# Side-chain swaps in a nanobody against ribosomal protein uL23

Target, large ribosomal subunit protein uL23 from the Microgenomates group: MKLSDVIIKPLITEKATGKAQIEVYTFVIHNQAGKAQIKTVLESIYKVKVKSVNITNRHGKTRRVGKYRLVKTLPNKKIAYVTLKSGQIDIFPKA

Starting binder, a 121-residue nanobody: QVQLQESGGGLVQAGGSLRLSCAASGRTDDIYVTGWYRQAPGKERELVATIYASDYTDYADSVRGRFTIARDNAKNTVYLQMNSLNPEDTAVYYCNADTVDRRSFSSEEYWGQGTQVTVSS

The predicted pose of the binder on its target:
Amino acid sequence: MKLSDVIIKPLITEKATGKAQIEVYTFVIHNQAGKAQIKTVLESIYKVKVKSVNITNRHGKTRRVGKYRLVKTLPNKKIAYVTLKSGQIDIFPKA
Amino acid sequence: QVQLQESGGGLVQAGGSLRLSCAASGRTDDIYVTGWYRQAPGKERELVATIYASDYTDYADSVRGRFTIARDNAKNTVYLQMNSLNPEDTAVYYCNADTVDRRSFSSEEYWGQGTQVTVSS
């Protein structure tokens, strides 16, 4: 399996930067990516040891648009929160 | 840039063993995964074995237990030890490596030229 099949990109937001302070790193992942795949790829890229991976589905929010309550569904996203056992992922800014 | 050079192919009798080598040169520190693929005449190229920089390995079901992938970091070389060979293992074997830029998350793929393995019955 290749990086492009597992992880789309790091998620670098103010909230994600805050989580990096406590060694929790945030990534946007492919829908079919599993915890073991994410662990293997990240350990290989960053030379770290992963303690755990927590995956959250973020379903597209439905929202009303315009006067006549048009419904628009946003694309689904999967987010992985990765806790390290050892090492650091240094692409996340420090606060 | 990475350059890959395979060696160690040849003719071997069924039941025999062969060891393939894939030597990497250039910017090898960026390699996070190396794999062996094979392509028999008239068939699609298939993944045989992979080794990650984390030392995790995986194998196709058809070779599990017979083939072993290993890495020698001092030589920047990945080996494929092939035991209990049968005629169905006859193919051109290709080394493949992926690099990643840890900051941009950009990746690149590199292939060797291939080495022929022929298993006679």

The site spans the target's N-terminus (Met1 to Leu3), a helical stretch (Thr40 to Tyr46) and a largely nonpolar patch around Ile7, Pro10 and Phe27. All structures and effects described here are computed, not measured. Numbering is sequential along each chain, not by an antibody scheme. Each variant is built on and compared with the current lead, the best design so far.

## Variant 1: Tyr32 to Asp, Phe105 to Trp

For Tyr32 to Asp with Phe105 to Trp, the predicted change in binding is a large decrease. In the starting design, Tyr32 in CDR1 lies against target Leu3, Ser44 and Ile45 and hydrogen-bonds to the Leu3 backbone. Phe105 in CDR3 covers target Leu3, Ile7, Lys9, Pro10 and Tyr46. The variant cannot be placed reliably, and either the new charge or the larger ring could be responsible.

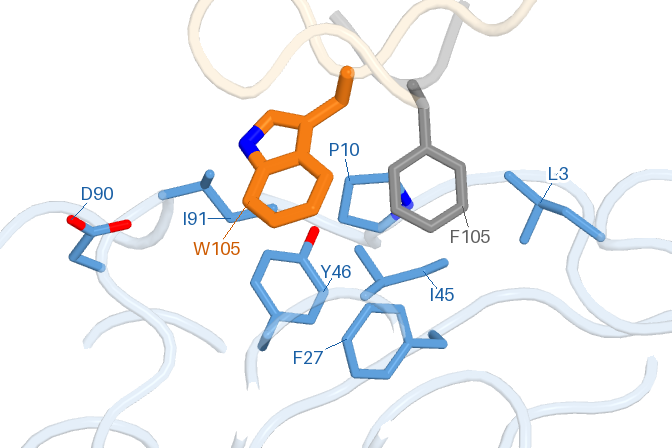
Phe105 to Trp, overlaid on the earlier pose near target Leu3, Pro10 and Tyr46, with the old side chain gray, the new one orange and target residues blue. Throughout, dashed lines are the polar contacts of just the one model drawn; some don't hold up in repeat predictions, and the text doesn't count them.

## Variant 2: Tyr32 to Gln

With Tyr32 to Gln, the computed binding outlook is strongly negative. No dependable complex emerges. Glutamine can hydrogen-bond but lacks a broad ring, which suggests that this design relies on nonpolar contact with target Leu3 and Ile45.

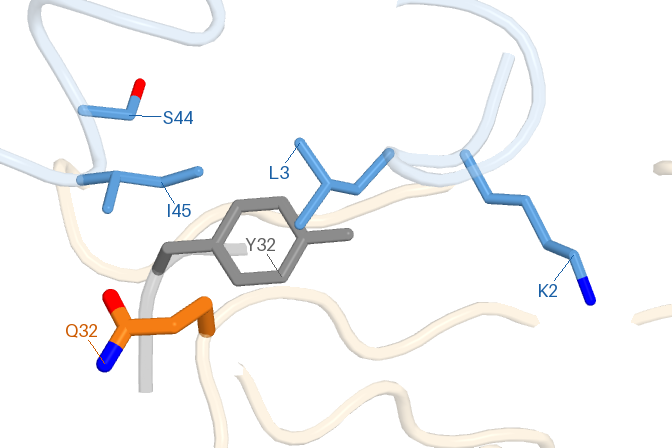
Tyr32 to Gln beside target Leu3, Ser44 and Ile45.

## Variant 3: Asp29 to Phe, Phe105 to Arg

Taken together, Asp29 to Phe and Phe105 to Arg appear to disfavor predicted binding heavily. Asp29 in CDR1 only grazes target Lys47, whereas Phe105 occupies the nonpolar patch. A positive charge there, near target Lys9, is plausibly costly, but the pose is uncertain and neither swap is isolated.

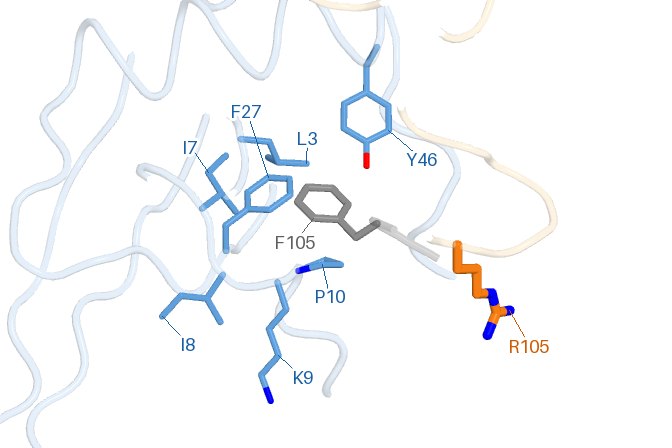
Phe105 to Arg, overlaid on the earlier pose near target Ile7, Lys9 and Pro10.

## Variant 4: Tyr52 to Ile, Ser54 to Leu

After Tyr52 to Ile and Ser54 to Leu, modelled binding deteriorates sharply. In the lead's CDR2, Tyr52 contacts target Met1, Thr40 and Ser44, while Ser54 hydrogen-bonds to that same serine. Losing a ring and two hydroxyls may explain why no convincing arrangement is found.

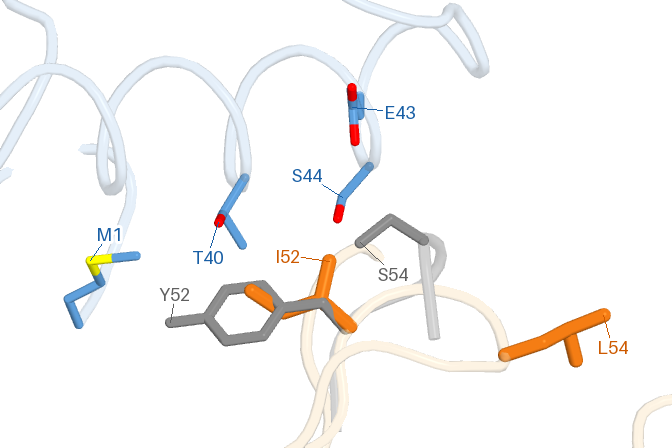
Tyr52 to Ile and Ser54 to Leu, overlaid on the earlier pose near target Met1, Thr40 and Ser44.

## Variant 5: Phe105 to Val

For Phe105 to Val, the predicted change in binding is negligible. Valine keeps target Leu3, Ile7 and Pro10 but no longer reaches Lys9 or Tyr46. Binder Ser107 picks up target Leu3, and binder Asp98 loses its salt bridge to target Lys2. A ring thus seems dispensable at 105, though the starting design remains the lead.

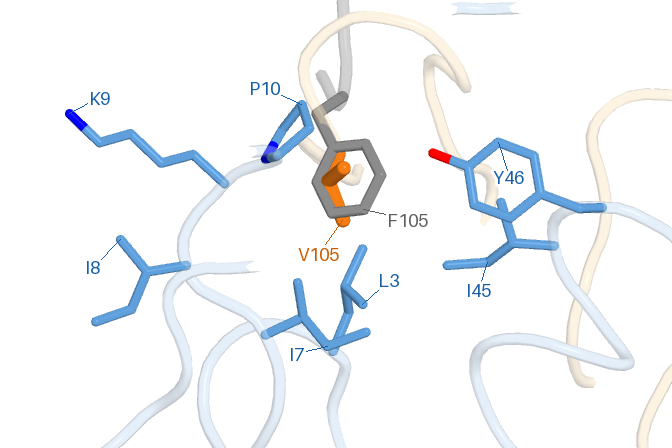
Phe105 to Val beside target Leu3, Ile7 and Pro10.

## Variant 6: Tyr56 to Leu, Val100 to Trp, Arg102 to Ala

With Tyr56 to Leu, Val100 to Trp and Arg102 to Ala, the computed outlook is much poorer. In the lead, Tyr56 meets target Thr40, Val100 meets target Leu3 and Ile45, and Arg102 hydrogen-bonds to target Ile45 and Tyr46. Tryptophan may crowd the helix and alanine may leave a gap, but there is no trustworthy pose to check.

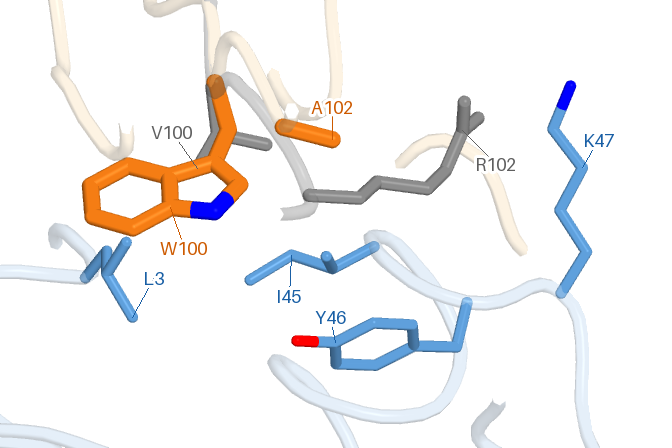
Val100 to Trp and Arg102 to Ala, overlaid on the earlier pose near target Leu3, Ile45 and Tyr46.

## Variant 7: Tyr52 to Phe, Tyr56 to Thr, Asp98 to Gln

As a set, Tyr52 to Phe, Tyr56 to Thr and Asp98 to Gln appear to favor predicted binding. Phe52 retains the ring's contacts with target Met1, Thr40 and Ser44, giving up a hydrogen bond to the Met1 backbone. Thr56 still touches target Thr40. Gln98 in CDR3 only brushes the target's N-terminus, and the salt bridges from binder Asp98 and Glu109 to target Lys2 disappear. These contacts do not explain the gain. All three swaps carry forward.

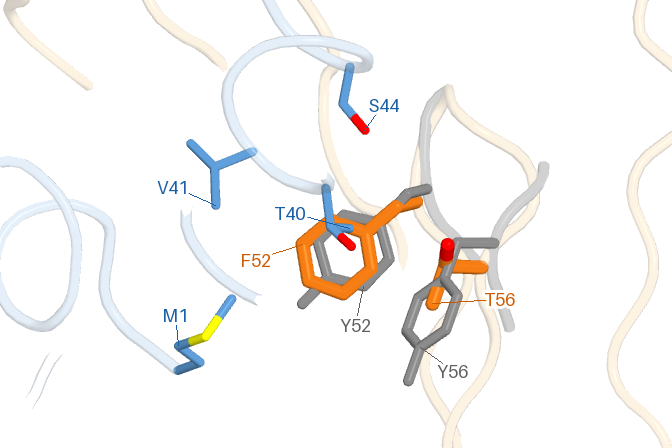
Tyr52 to Phe and Tyr56 to Thr beside target Met1, Thr40 and Ser44.

## Variant 8: Tyr32 to Gln

When Tyr32 to Gln is made in the current lead, modelled binding deteriorates steeply. The ring that rests on target Leu3, Ser44 and Ile45 is removed, and again the binder has no well-defined placement.

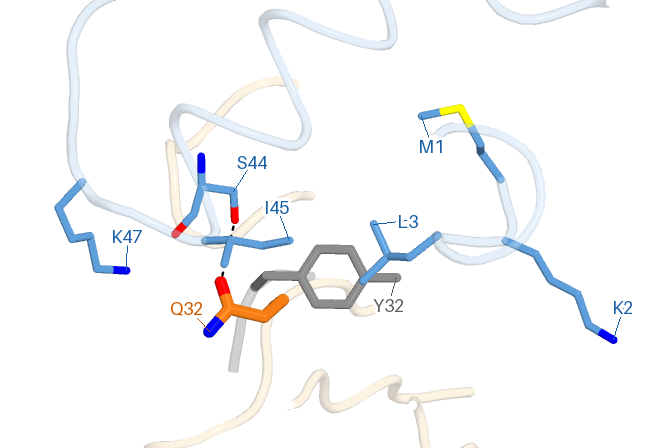
Tyr32 to Gln near target Leu3, Ser44 and Ile45.

## Variant 9: Phe105 to Leu

For Phe105 to Leu, the predicted change in binding is an increase. Leucine keeps target Pro10, Ile45 and Tyr46, and trades Leu3 and Ile7 for Lys9 and Phe27. Longer than valine and more flexible than phenylalanine, it may fit the patch more closely. Leu105 joins the lead.

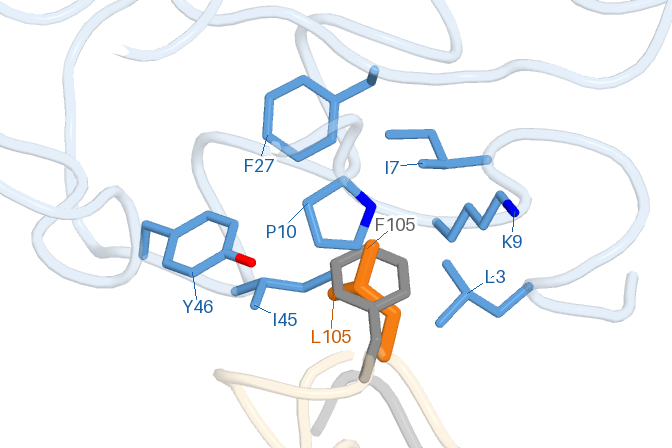
Phe105 to Leu among target Pro10, Phe27, Ile45 and Tyr46.

## Variant 10: Thr56 to Ile, Gln98 to Asn

With Thr56 to Ile and Gln98 to Asn, the computed outlook is strongly negative. Ile56 preserves the contact with target Thr40. In the current lead, Gln98 hydrogen-bonds to the backbone of target Met1, whereas asparagine, one carbon shorter, makes no lasting contact. Lost reach is a likely cause, although Ile56 may contribute.

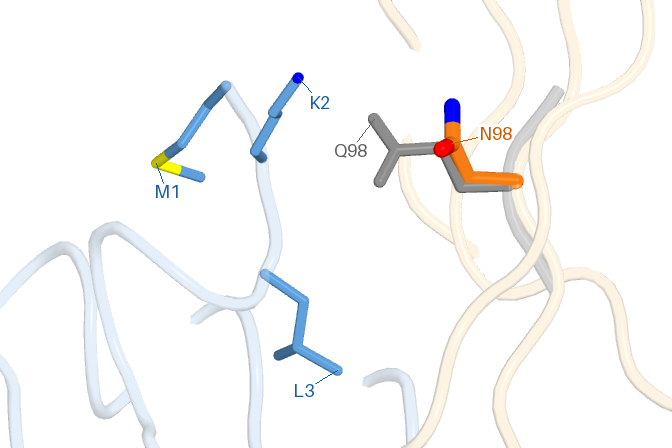
Gln98 to Asn beside target Met1, Lys2 and Leu3.

## Variant 11: Tyr32 to Gln, Ser104 to Thr

Taken together, Tyr32 to Gln and Ser104 to Thr appear to favor modelled binding. Gln32 hydrogen-bonds to target Ser44 and touches Ile45, releasing Leu3. Binder Val33 now meets that leucine, and binder Gln98 bonds to its backbone. Thr104 in CDR3 merely skims target Ile8 to Pro10, where serine had no regular contact.

Glutamine may be acceptable here, unlike in variants 2 and 8, because other residues take over tyrosine's role. Leu105, Thr104 or both could enable that shift. Both new swaps are kept.

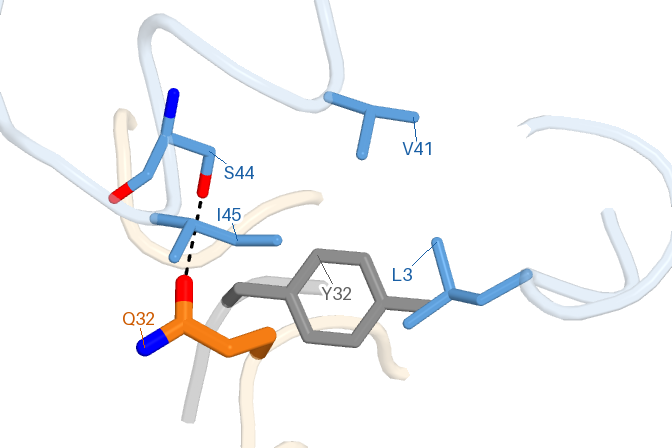
Tyr32 to Gln beside target Leu3, Val41, Ser44 and Ile45.

## Variant 12: Gln98 to Thr

After Gln98 to Thr, predicted binding falls far below that of the current lead. Gln98 hydrogen-bonds to the backbones of both target Met1 and Leu3. Short, branched threonine probably cannot reach them, and the variant yields no reliable complex.

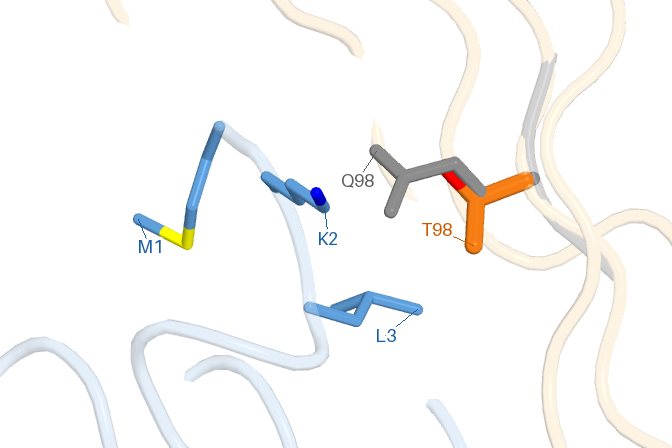
Gln98 to Thr, overlaid on the earlier pose near target Met1, Lys2 and Leu3.

## Variant 13: Ser54 to Gln

For Ser54 to Gln, the computed change in binding is a decrease. Serine's backbone hydrogen bond to target Ser44 gives way to side-chain bonds with Ser44 and the Thr40 backbone. Extra hydrogen bonds need not help, perhaps because holding a long, flexible side chain in place has a cost.

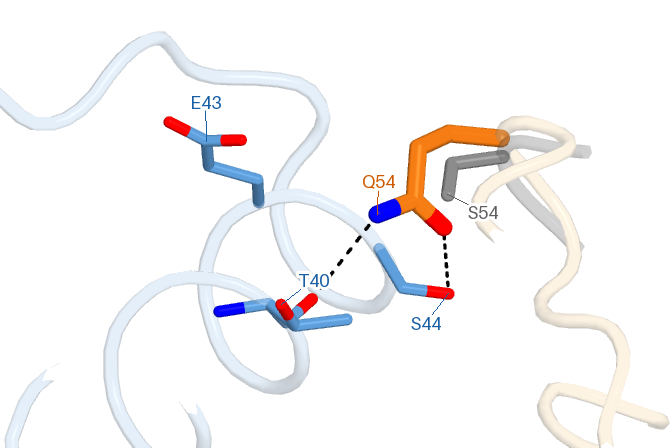
Ser54 to Gln beside target Thr40, Glu43 and Ser44.

## Variant 14: Gln98 to Asp

With Gln98 to Asp, the predicted binding outlook is very unfavorable. Aspartate pairs with target Lys2 in the starting design, yet restoring it leaves the pose unresolved. The interface now seems to depend on glutamine's amide, which reaches farther and can donate hydrogen bonds to the target backbone.

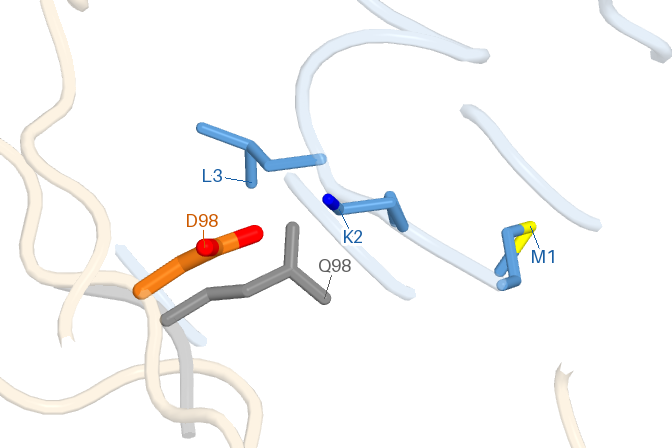
Gln98 to Asp beside target Met1, Lys2 and Leu3.

## Variant 15: Gln32 to Val

Taken on its own, Gln32 to Val appears neutral for modelled binding. Valine touches target Leu3, Ser44 and Ile45, while binder Ser54 gains a hydrogen bond to target Ser44. These contacts may offset the loss of glutamine's own bond to that serine. The lead keeps Gln32.

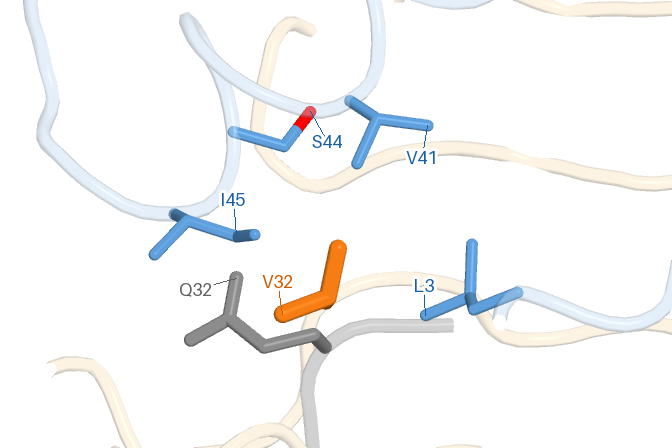
Gln32 to Val beside target Leu3, Ser44 and Ile45.

## Variant 16: Leu105 to Phe

After Leu105 to Phe, computed binding deteriorates greatly. The ring touches the same target residues as leucine, so those contacts do not explain the drop. Binder Ser54 loses its backbone bond to target Ser44, suggesting that the extra bulk shifts the binder. The preference for leucine agrees with variant 9.

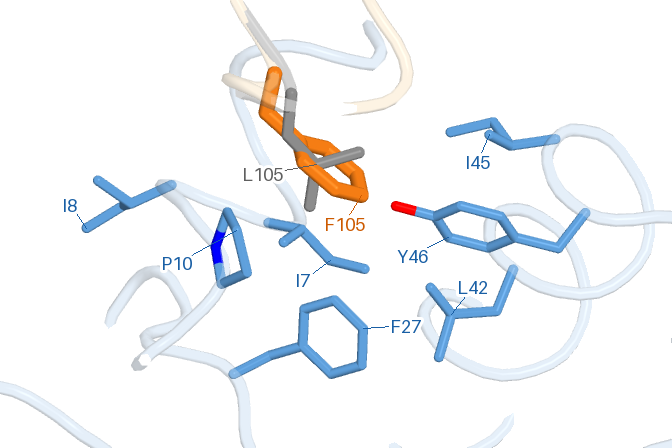
Leu105 to Phe among target Ile7, Pro10, Phe27 and Tyr46.

## Variant 17: Thr56 to Tyr, Thr57 to Ile

For Thr56 to Tyr with Thr57 to Ile, the predicted change in binding is essentially none. Either residue at 56 rests on target Thr40, and neither at 57 engages the target consistently. This end of CDR2 seems permissive, and the lead is unchanged.

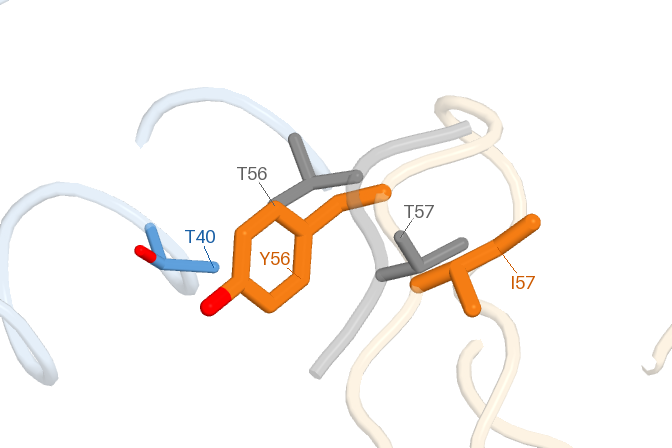
Thr56 to Tyr and Thr57 to Ile near target Thr40.

## The final design and what the target favors

The best design overall is variant 11: QVQLQESGGGLVQAGGSLRLSCAASGRTDDIQVTGWYRQAPGKERELVATIFASDTTDYADSVRGRFTIARDNAKNTVYLQMNSLNPEDTAVYYCNAQTVDRRTLSSEEYWGQGTQVTVSS

It carries Gln32, Phe52, Thr56, Gln98, Thr104 and Leu105. Its predicted binding is far better than the starting design's, with moderate confidence in the modelled interface.

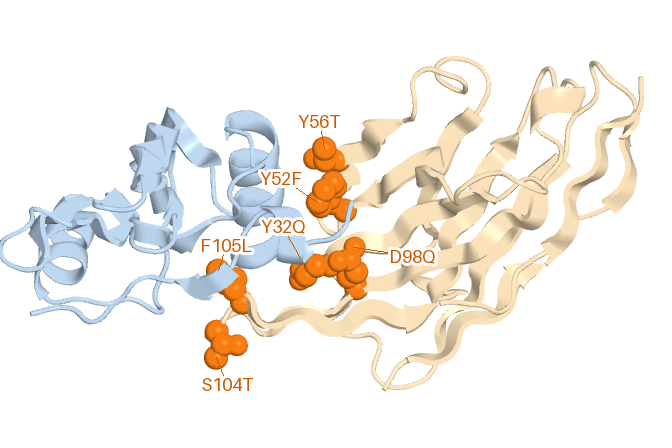
The final complex, with the target pale blue, the binder pale orange and side chains that differ from the start as orange spheres.

The predictions favor a medium-sized aliphatic residue, leucine, at binder position 105 against target Pro10, Phe27, Ile45 and Tyr46. At 98 they favor glutamine, whose long, neutral side chain reaches the target's N-terminal backbone. Along the target helix, the preferred binder keeps an aromatic ring at 52, a small serine at 54, and Val100 and Arg102, although only 54 is varied alone. Position 32 favors tyrosine over glutamine in the earlier leads but accepts glutamine or valine in the final setting, while 56 accommodates threonine or tyrosine.

In that setting, the predictions argue against shorter side chains at 98, glutamine at 54 and phenylalanine at 105. Charges at 32 or 105 and added bulk at 100 also look unfavorable, though that evidence comes only from combined swaps.